Client: The target is the heterocyst frequency control protein PatD from Chroococcales: MLPSSYKEVYQNFLEALKSLQEAEKLSTEERITAFARVEHMFQNQLLTLTDEELDPNIVSRWLPIQTELHRMFKLLATDWLFLRSSRQVSTQKERLKLFCDRIEQMSKFCRILLEETD

The starting nanobody is: QVKLQESGGGLVQPGGSLRLSCASSVPLSSFNTMGWYRQAPGKQRELVAGIRGSGTPGYADSVKGRFTISRDDAKNTVFLQMNSLTTEDTAVYYCNAFRDSGLGFEDYWGQGTQVTVSS

Structure prediction before any mutation:
Amino acid sequence: MLPSSYKEVYQNFLEALKSLQEAEKLSTEERITAFARVEHMFQNQLLTLTDEELDPNIVSRWLPIQTELHRMFKLLATDWLFLRSSRQVSTQKERLKLFCDRIEQMSKFCRILLEETD
Amino acid sequence: QVKLQESGGGLVQPGGSLRLSCASSVPLSSFNTMGWYRQAPGKQRELVAGIRGSGTPGYADSVKGRFTISRDDAKNTVFLQMNSLTTEDTAVYYCNAFRDSGLGFEDYWGQGTQVTVSS
């Protein structure tokens, strides 16, 4: 069972991801703000979580998912880079879909951690 | 084994230019994306520029208009042309390449090259 402080981090991150998921309905400035929030939470909260306070049995279930979230965030930041650099409308639509699909994948991992804590 | 080797870092005055190179031991077409990250002292590593197999570039807002990423597939090399440098650009610059295949995610990094912008 993950500590309450870990669960709080993943719940808050999941909420930030949900706000960003709605990015296709947001203005450009709102989208930038929503991504900045996700990035800030990842860098200052998720990235700081370690196995030092966790039971080894919890580590074996937690670490693979945390590792995958780190990979997914790298891919999300890459998706964001190319989305922000796109000049063509058709390219922007395709890149936005990829971006949102990745947010959904990351949300699934967060939900697994929150549901498996029982 | 995939190896990435950076070169071209150094000391430069504000307003100056540098060109970074990243040589790959395998064809660049084997990667989905190649790019450059940088890490300033006390900061997290940040994505600066990326380039896809198509040649399509992407840039962080902090470097748009000043940096240009390019690739030479015949030389298995990716370049970062850095112009109008400021002290804020001082960092270790890392070449990165990855592929996300049905066999999994493969993420490769170079050793880093120091860029120092100082008067």

Consultant: The structures and binding outcomes discussed here are all computed predictions, not measurements.

Client: Numbering straight along each chain, what do the binder edits R52->N and D100->S do to binding?

Consultant: They weaken predicted binding. In CDR2, N52 still rests against target F82 and sheds a positive charge near target R95. In CDR3, S100 still grazes target R71 but no longer L75. Losing an acid near that arginine may hurt, though these contacts don't clearly explain the drop.

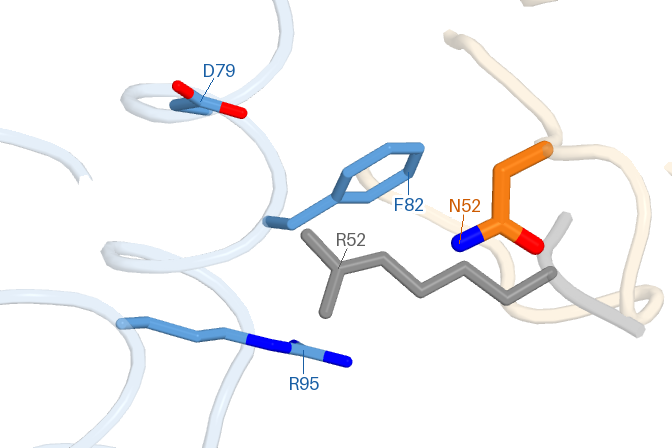
R52->N near target D79, F82 and R95, with the old side chain gray, the new one orange and target residues blue. The close-ups each come from a single predicted structure, whose polar contacts are dashed; the description keeps to bonds found in a majority of the models.

Client: Would you expect R52->Y with G58->S to help the binder engage?

Consultant: No, they should hinder it badly, and no reliable bound arrangement emerges. In the working design, R52 lies against target F82, while G58 skims target L81, F82 and S85. Reshaping both CDR2 positions may crowd that patch.

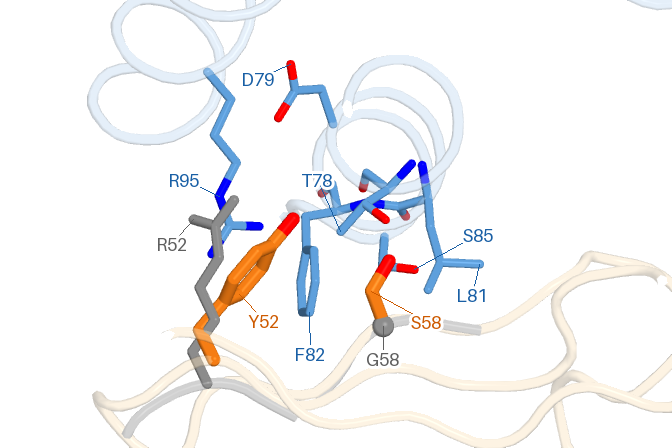
R52->Y and G58->S overlaid on the earlier pose, near target L81, F82, S85 and R95.

Client: For my report, what is the expected effect of R52->K with P57->T?

Consultant: They are expected to enhance binding, and this candidate becomes the working design. K52 keeps the contact with target F82 and remains near the like-charged target R95. T57 brushes target F82 and S85, as proline did. The unchanged contacts leave the gain unexplained, although replacing proline could let CDR2 settle differently.

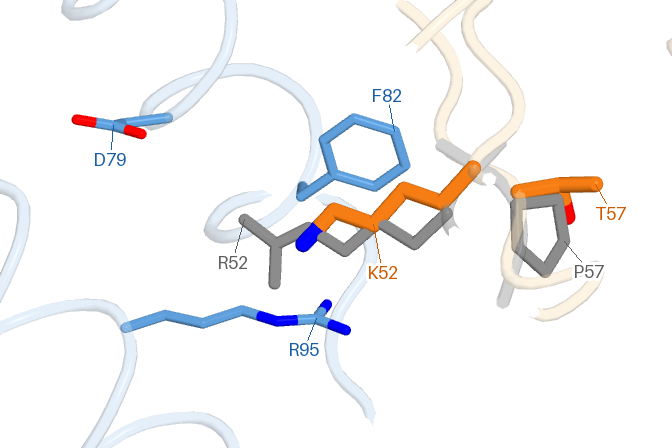
R52->K and P57->T, with target D79, F82 and R95.

Client: What do G50->R and G58->F do to binding?

Consultant: They sharply weaken it in the prediction, leaving no dependable pose. Both CDR2 glycines lightly touch target L81 and F82. Glycine has no side chain, so two bulky replacements probably keep the binder from approaching that helix closely.

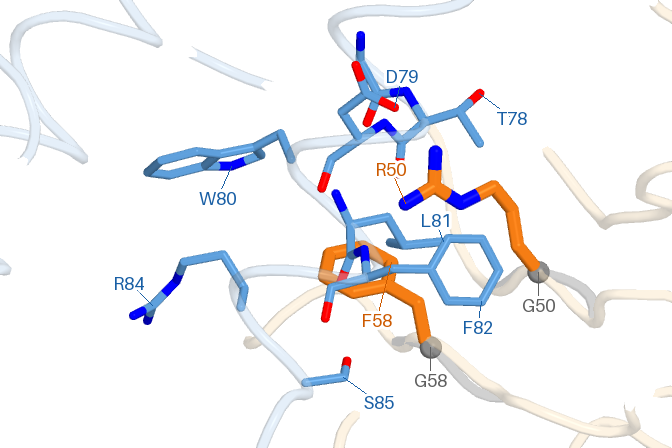
G50->R and G58->F overlaid on the earlier pose, near target T78, L81, F82 and S85.

Client: Should Y59->I with D107->S help engagement?

Consultant: No, they should hinder it. I59 preserves the backbone hydrogen bond to target S85. In CDR3, D107 packs against target K74 and forms a salt bridge with it, whereas serine offers only a hydrogen bond. The lost charge pairing is a plausible cause.

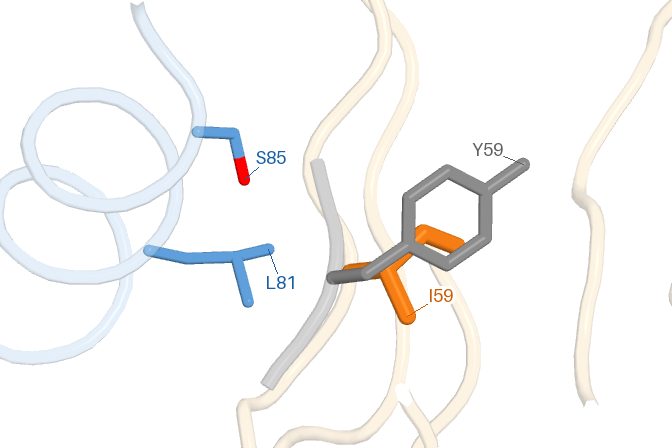
Y59->I, with target L81 and S85.

Client: In short, what effect is expected from K52->Y with G58->F?

Consultant: They are expected to diminish binding greatly. K52 and G58 both meet target F82 in the working design, but this candidate cannot be placed with confidence. Two added rings may not fit there, though neither edit can be blamed alone.

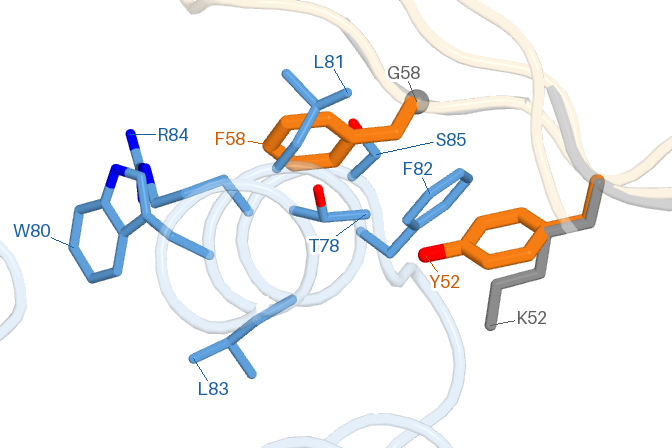
K52->Y and G58->F overlaid on the earlier pose, near target L81, F82 and S85.

Client: What happens to binding with F98->Y and F105->V?

Consultant: It is predicted to weaken greatly. F98 lies against target K74 and L75, and tyrosine keeps only L75. F105 covers target R71 and K74, while valine meets R71 and L75. Both CDR3 positions thus leave K74, suggesting that the phenylalanines usefully cover that lysine's hydrocarbon stem.

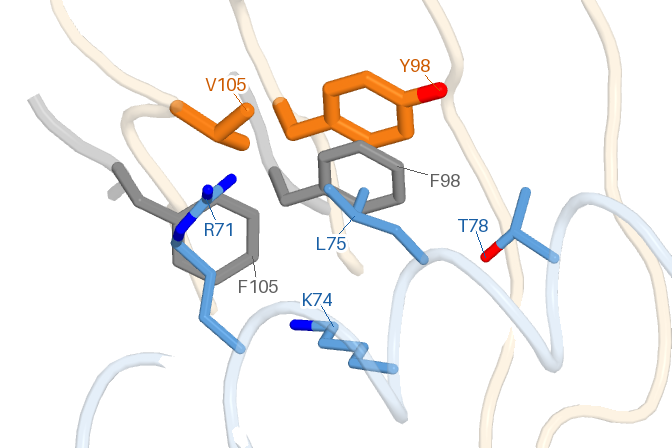
F98->Y and F105->V, with target R71, K74, L75 and T78.

Client: Would you expect I51->K with D107->Y to help?

Consultant: No, they should hinder engagement severely, with no trustworthy pose. Tyrosine cannot reproduce D107's salt bridge to target K74. I51 only grazes target F82, so a charge there might instead disturb the nanobody's own packing.

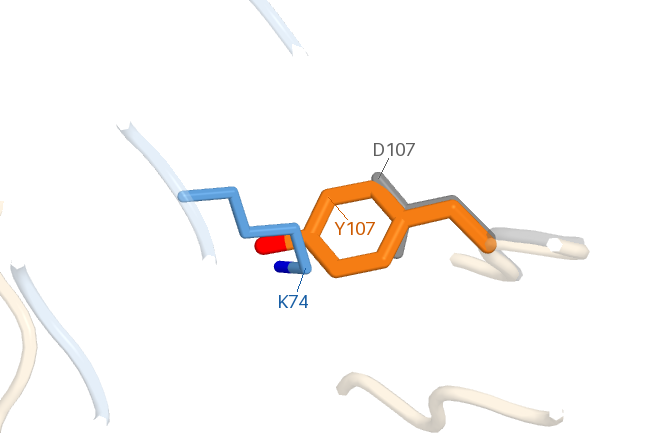
D107->Y overlaid on the earlier pose, beside target K74.

Client: What should I report for Y59->D with D100->V?

Consultant: Expect much weaker binding. D59 retains the backbone hydrogen bond to target S85 but gives up the aromatic ring. In the current working design, D100 forms a salt bridge with target R71, which valine merely brushes. Either loss could contribute.

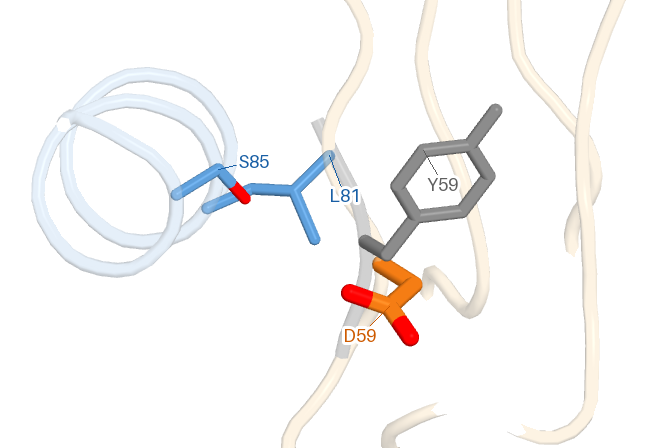
Y59->D, with target L81 and S85.

Client: What do G50->D and F98->Y do to binding?

Consultant: They weaken modelled binding drastically, and no convincing complex forms. Aspartate puts a charge where G50 skims the nonpolar target L81 and F82, probably a poor match. Tyrosine adds a hydroxyl to the ring that sits against target K74 and L75, which may compound the problem.

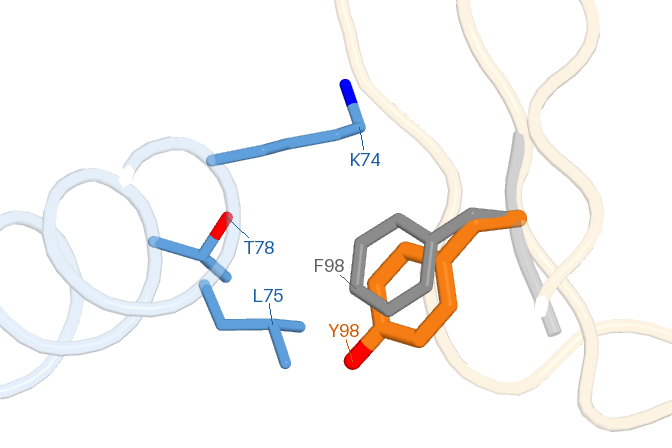
F98->Y overlaid on the earlier pose, near target K74, L75 and T78.

Client: Would T33->V with L103->D help the binder engage?

Consultant: No, predicted engagement seems unaffected, so neither edit is kept. In CDR1, valine swaps threonine's hydroxyl for a methyl and reaches target T78 as well as F82. Position 103 in CDR3 has no lasting target contact with either side chain.

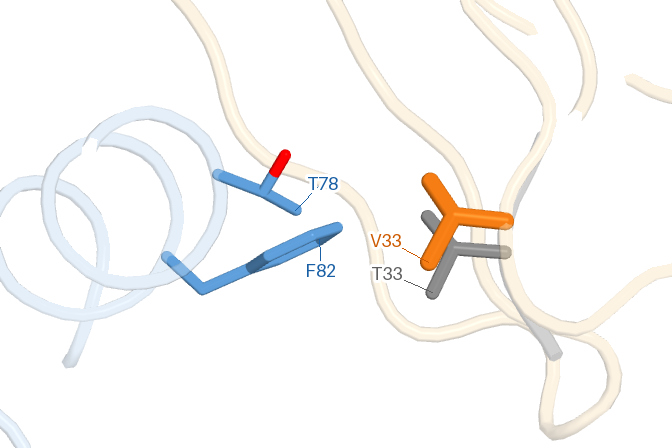
T33->V, with target T78 and F82.

Client: Briefly, what is the expected effect of G50->E with Y59->H?

Consultant: A large loss of binding is expected. The pose is too uncertain to tell whether position 59 keeps its backbone bond to target S85. Each charged replacement of G50 accompanies a steep fall, suggesting little room beside target L81 and F82, although each comes with a second edit.

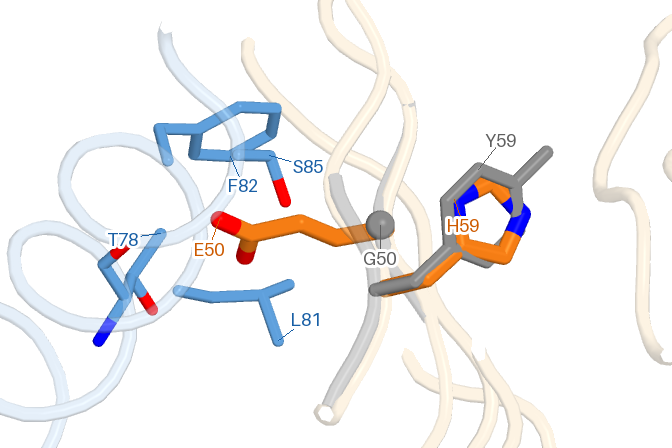
G50->E and Y59->H overlaid on the earlier pose, near target L81, F82 and S85.

Client: What do N32->D and T33->V do to binding?

Consultant: They strengthen predicted binding, and both join the working design. V33 again adds target T78 to its F82 contact, while position 32 makes no consistent contact before or after. Since valine brings no net gain alongside L103->D, D32 may contribute indirectly, but neither edit is tested alone.

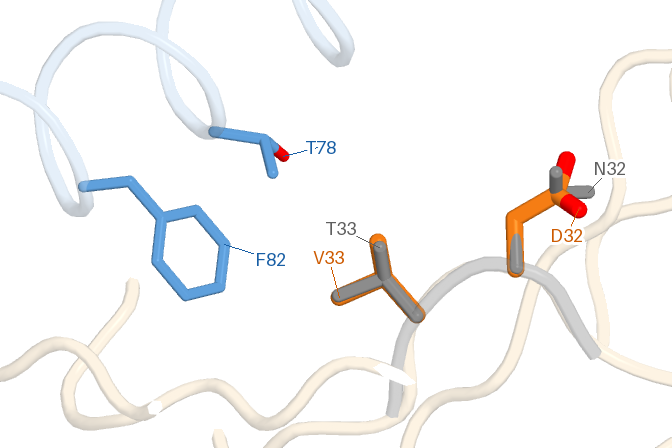
N32->D and T33->V, with target T78 and F82.

Client: Would you expect I51->F with F105->D to help?

Consultant: No, they should hinder engagement greatly. F51 only brushes target F82, like isoleucine, but D105 gives up the ring's packing against target R71 and K74. Elsewhere, V33 loses target F82 and F98 loses target T78. An acid apparently cannot stand in for the ring, even beside basic residues.

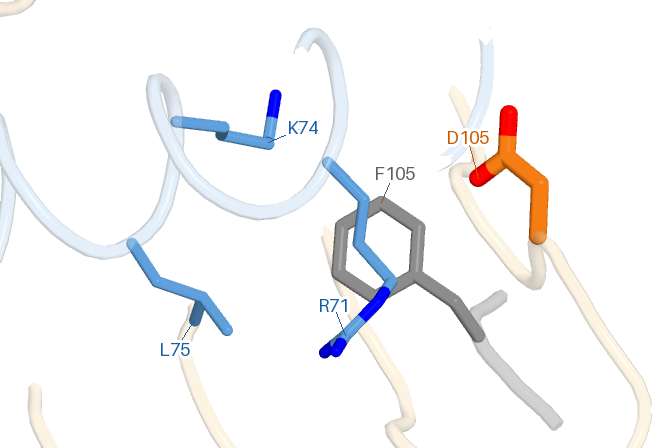
F105->D, with target R71, K74 and L75.

Client: What is the short answer on S30->Y with G58->A?

Consultant: No notable effect is expected, and the working design stands. Position 30 in CDR1 has no stable target contact either way. Alanine turns G58's light touch into packing against target L81 and F82, so a methyl seems to fit.

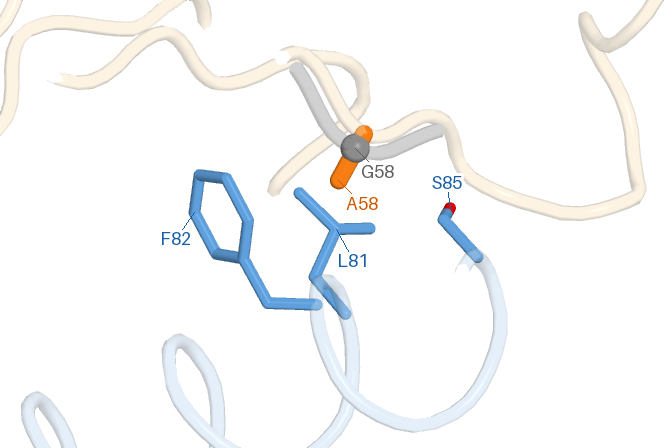
G58->A, with target L81, F82 and S85.

Client: What does G58->A do when paired with L103->D?

Consultant: Nothing notable; predicted binding holds steady, and neither is carried forward. A58 again settles against target L81 and F82, and position 103 stays uninvolved. Binder Q44 gains a hydrogen bond to target N44, and D100 gains packing against target L75, yet the extra contacts bring no clear advantage.

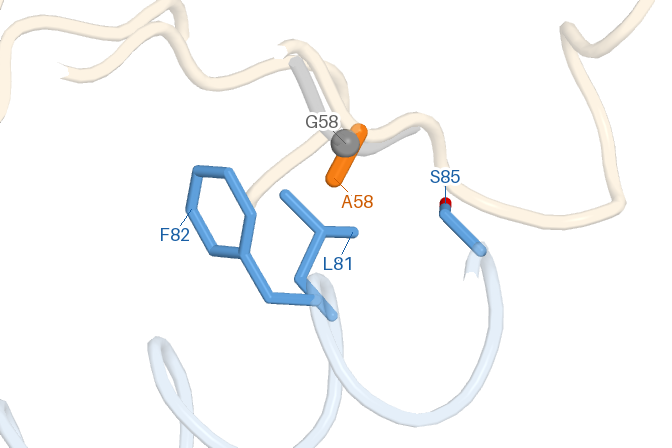
G58->A beside target L81, F82 and S85.

Client: Should N96->G with D107->E help engagement?

Consultant: No, they should hinder it severely. E107 preserves the packing and salt bridge with target K74, but glycine removes N96's hydrogen bond to that lysine. F98 also loses target K74, L75 and T78, suggesting that a looser backbone or longer acid shifts CDR3.

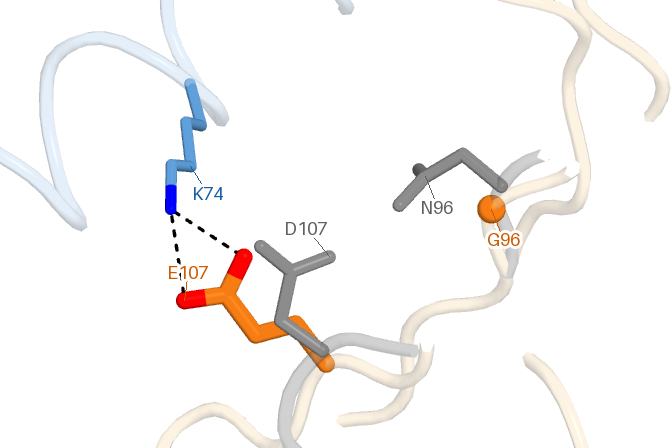
N96->G and D107->E, with target K74.

Client: For my report, what is expected of T56->K with Y59->T?

Consultant: Essentially no effect is expected, so the working design stays. In CDR2, K56 trades threonine's contact with target F82 for a positive charge near target R95, without an evident net cost. T59 keeps the hydrogen bond to target S85, which runs through the backbone and needs no ring.

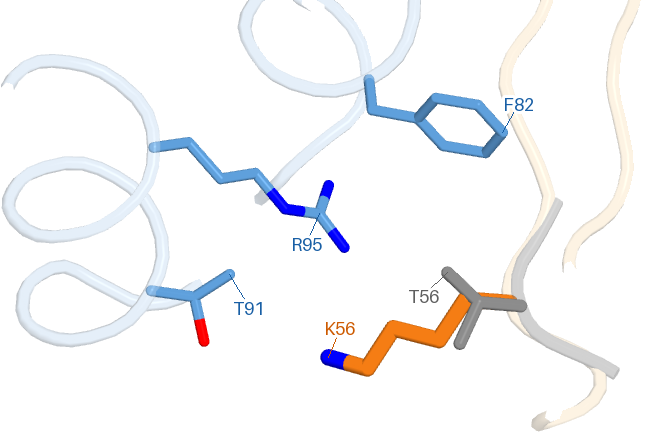
T56->K, with target F82, T91 and R95.

Client: What do N96->D and F98->L do to binding?

Consultant: They are predicted to weaken it. D96 turns a hydrogen bond with target K74 into a salt bridge, but L98 holds only that lysine, losing target L75 and T78. The new charge pair may not repay the lost ring surface.

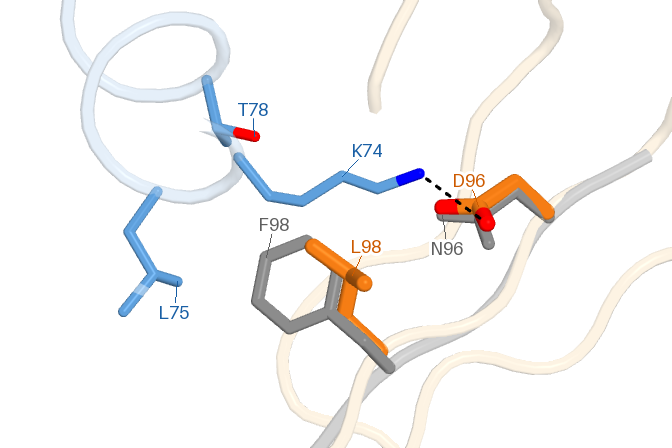
N96->D and F98->L, with target K74, L75 and T78.

Client: Which design comes out best overall?

Consultant: The one carrying N32->D, T33->V, R52->K and P57->T. It is predicted to bind far better than the start, with a confidently modelled interface: QVKLQESGGGLVQPGGSLRLSCASSVPLSSFDVMGWYRQAPGKQRELVAGIKGSGTTGYADSVKGRFTISRDDAKNTVFLQMNSLTTEDTAVYYCNAFRDSGLGFEDYWGQGTQVTVSS

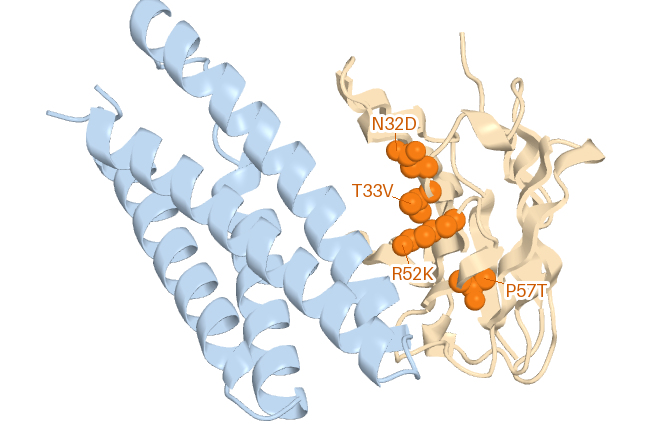
The final complex, with the target pale blue, the binder pale orange and the side chains from N32->D, T33->V, R52->K and P57->T as orange spheres.

Client: What does this target want from a binder?

Consultant: The predictions favor both rings and acids around target R71 and K74. Binder F98 and F105 cover that helical stretch, D100 and D107 supply salt bridges, and N96 and framework Y37 hydrogen-bond to the lysine.

Around target F82, they favor V33 and K52, with glycine at 50 and glycine or alanine at 58. Binder position 59 bonds to target S85 through the backbone and appears to accept tyrosine or threonine. The framework contributes too, with L47 against target L81, D61 paired with target R84, and Q44 and R45 meeting target Q43.

They disfavor charged side chains at binder position 50, bulk at 58, replacing I51 or either CDR3 phenylalanine, and removing the acids at 100 and 107. Because every candidate pairs two edits, these preferences for single positions remain inferences.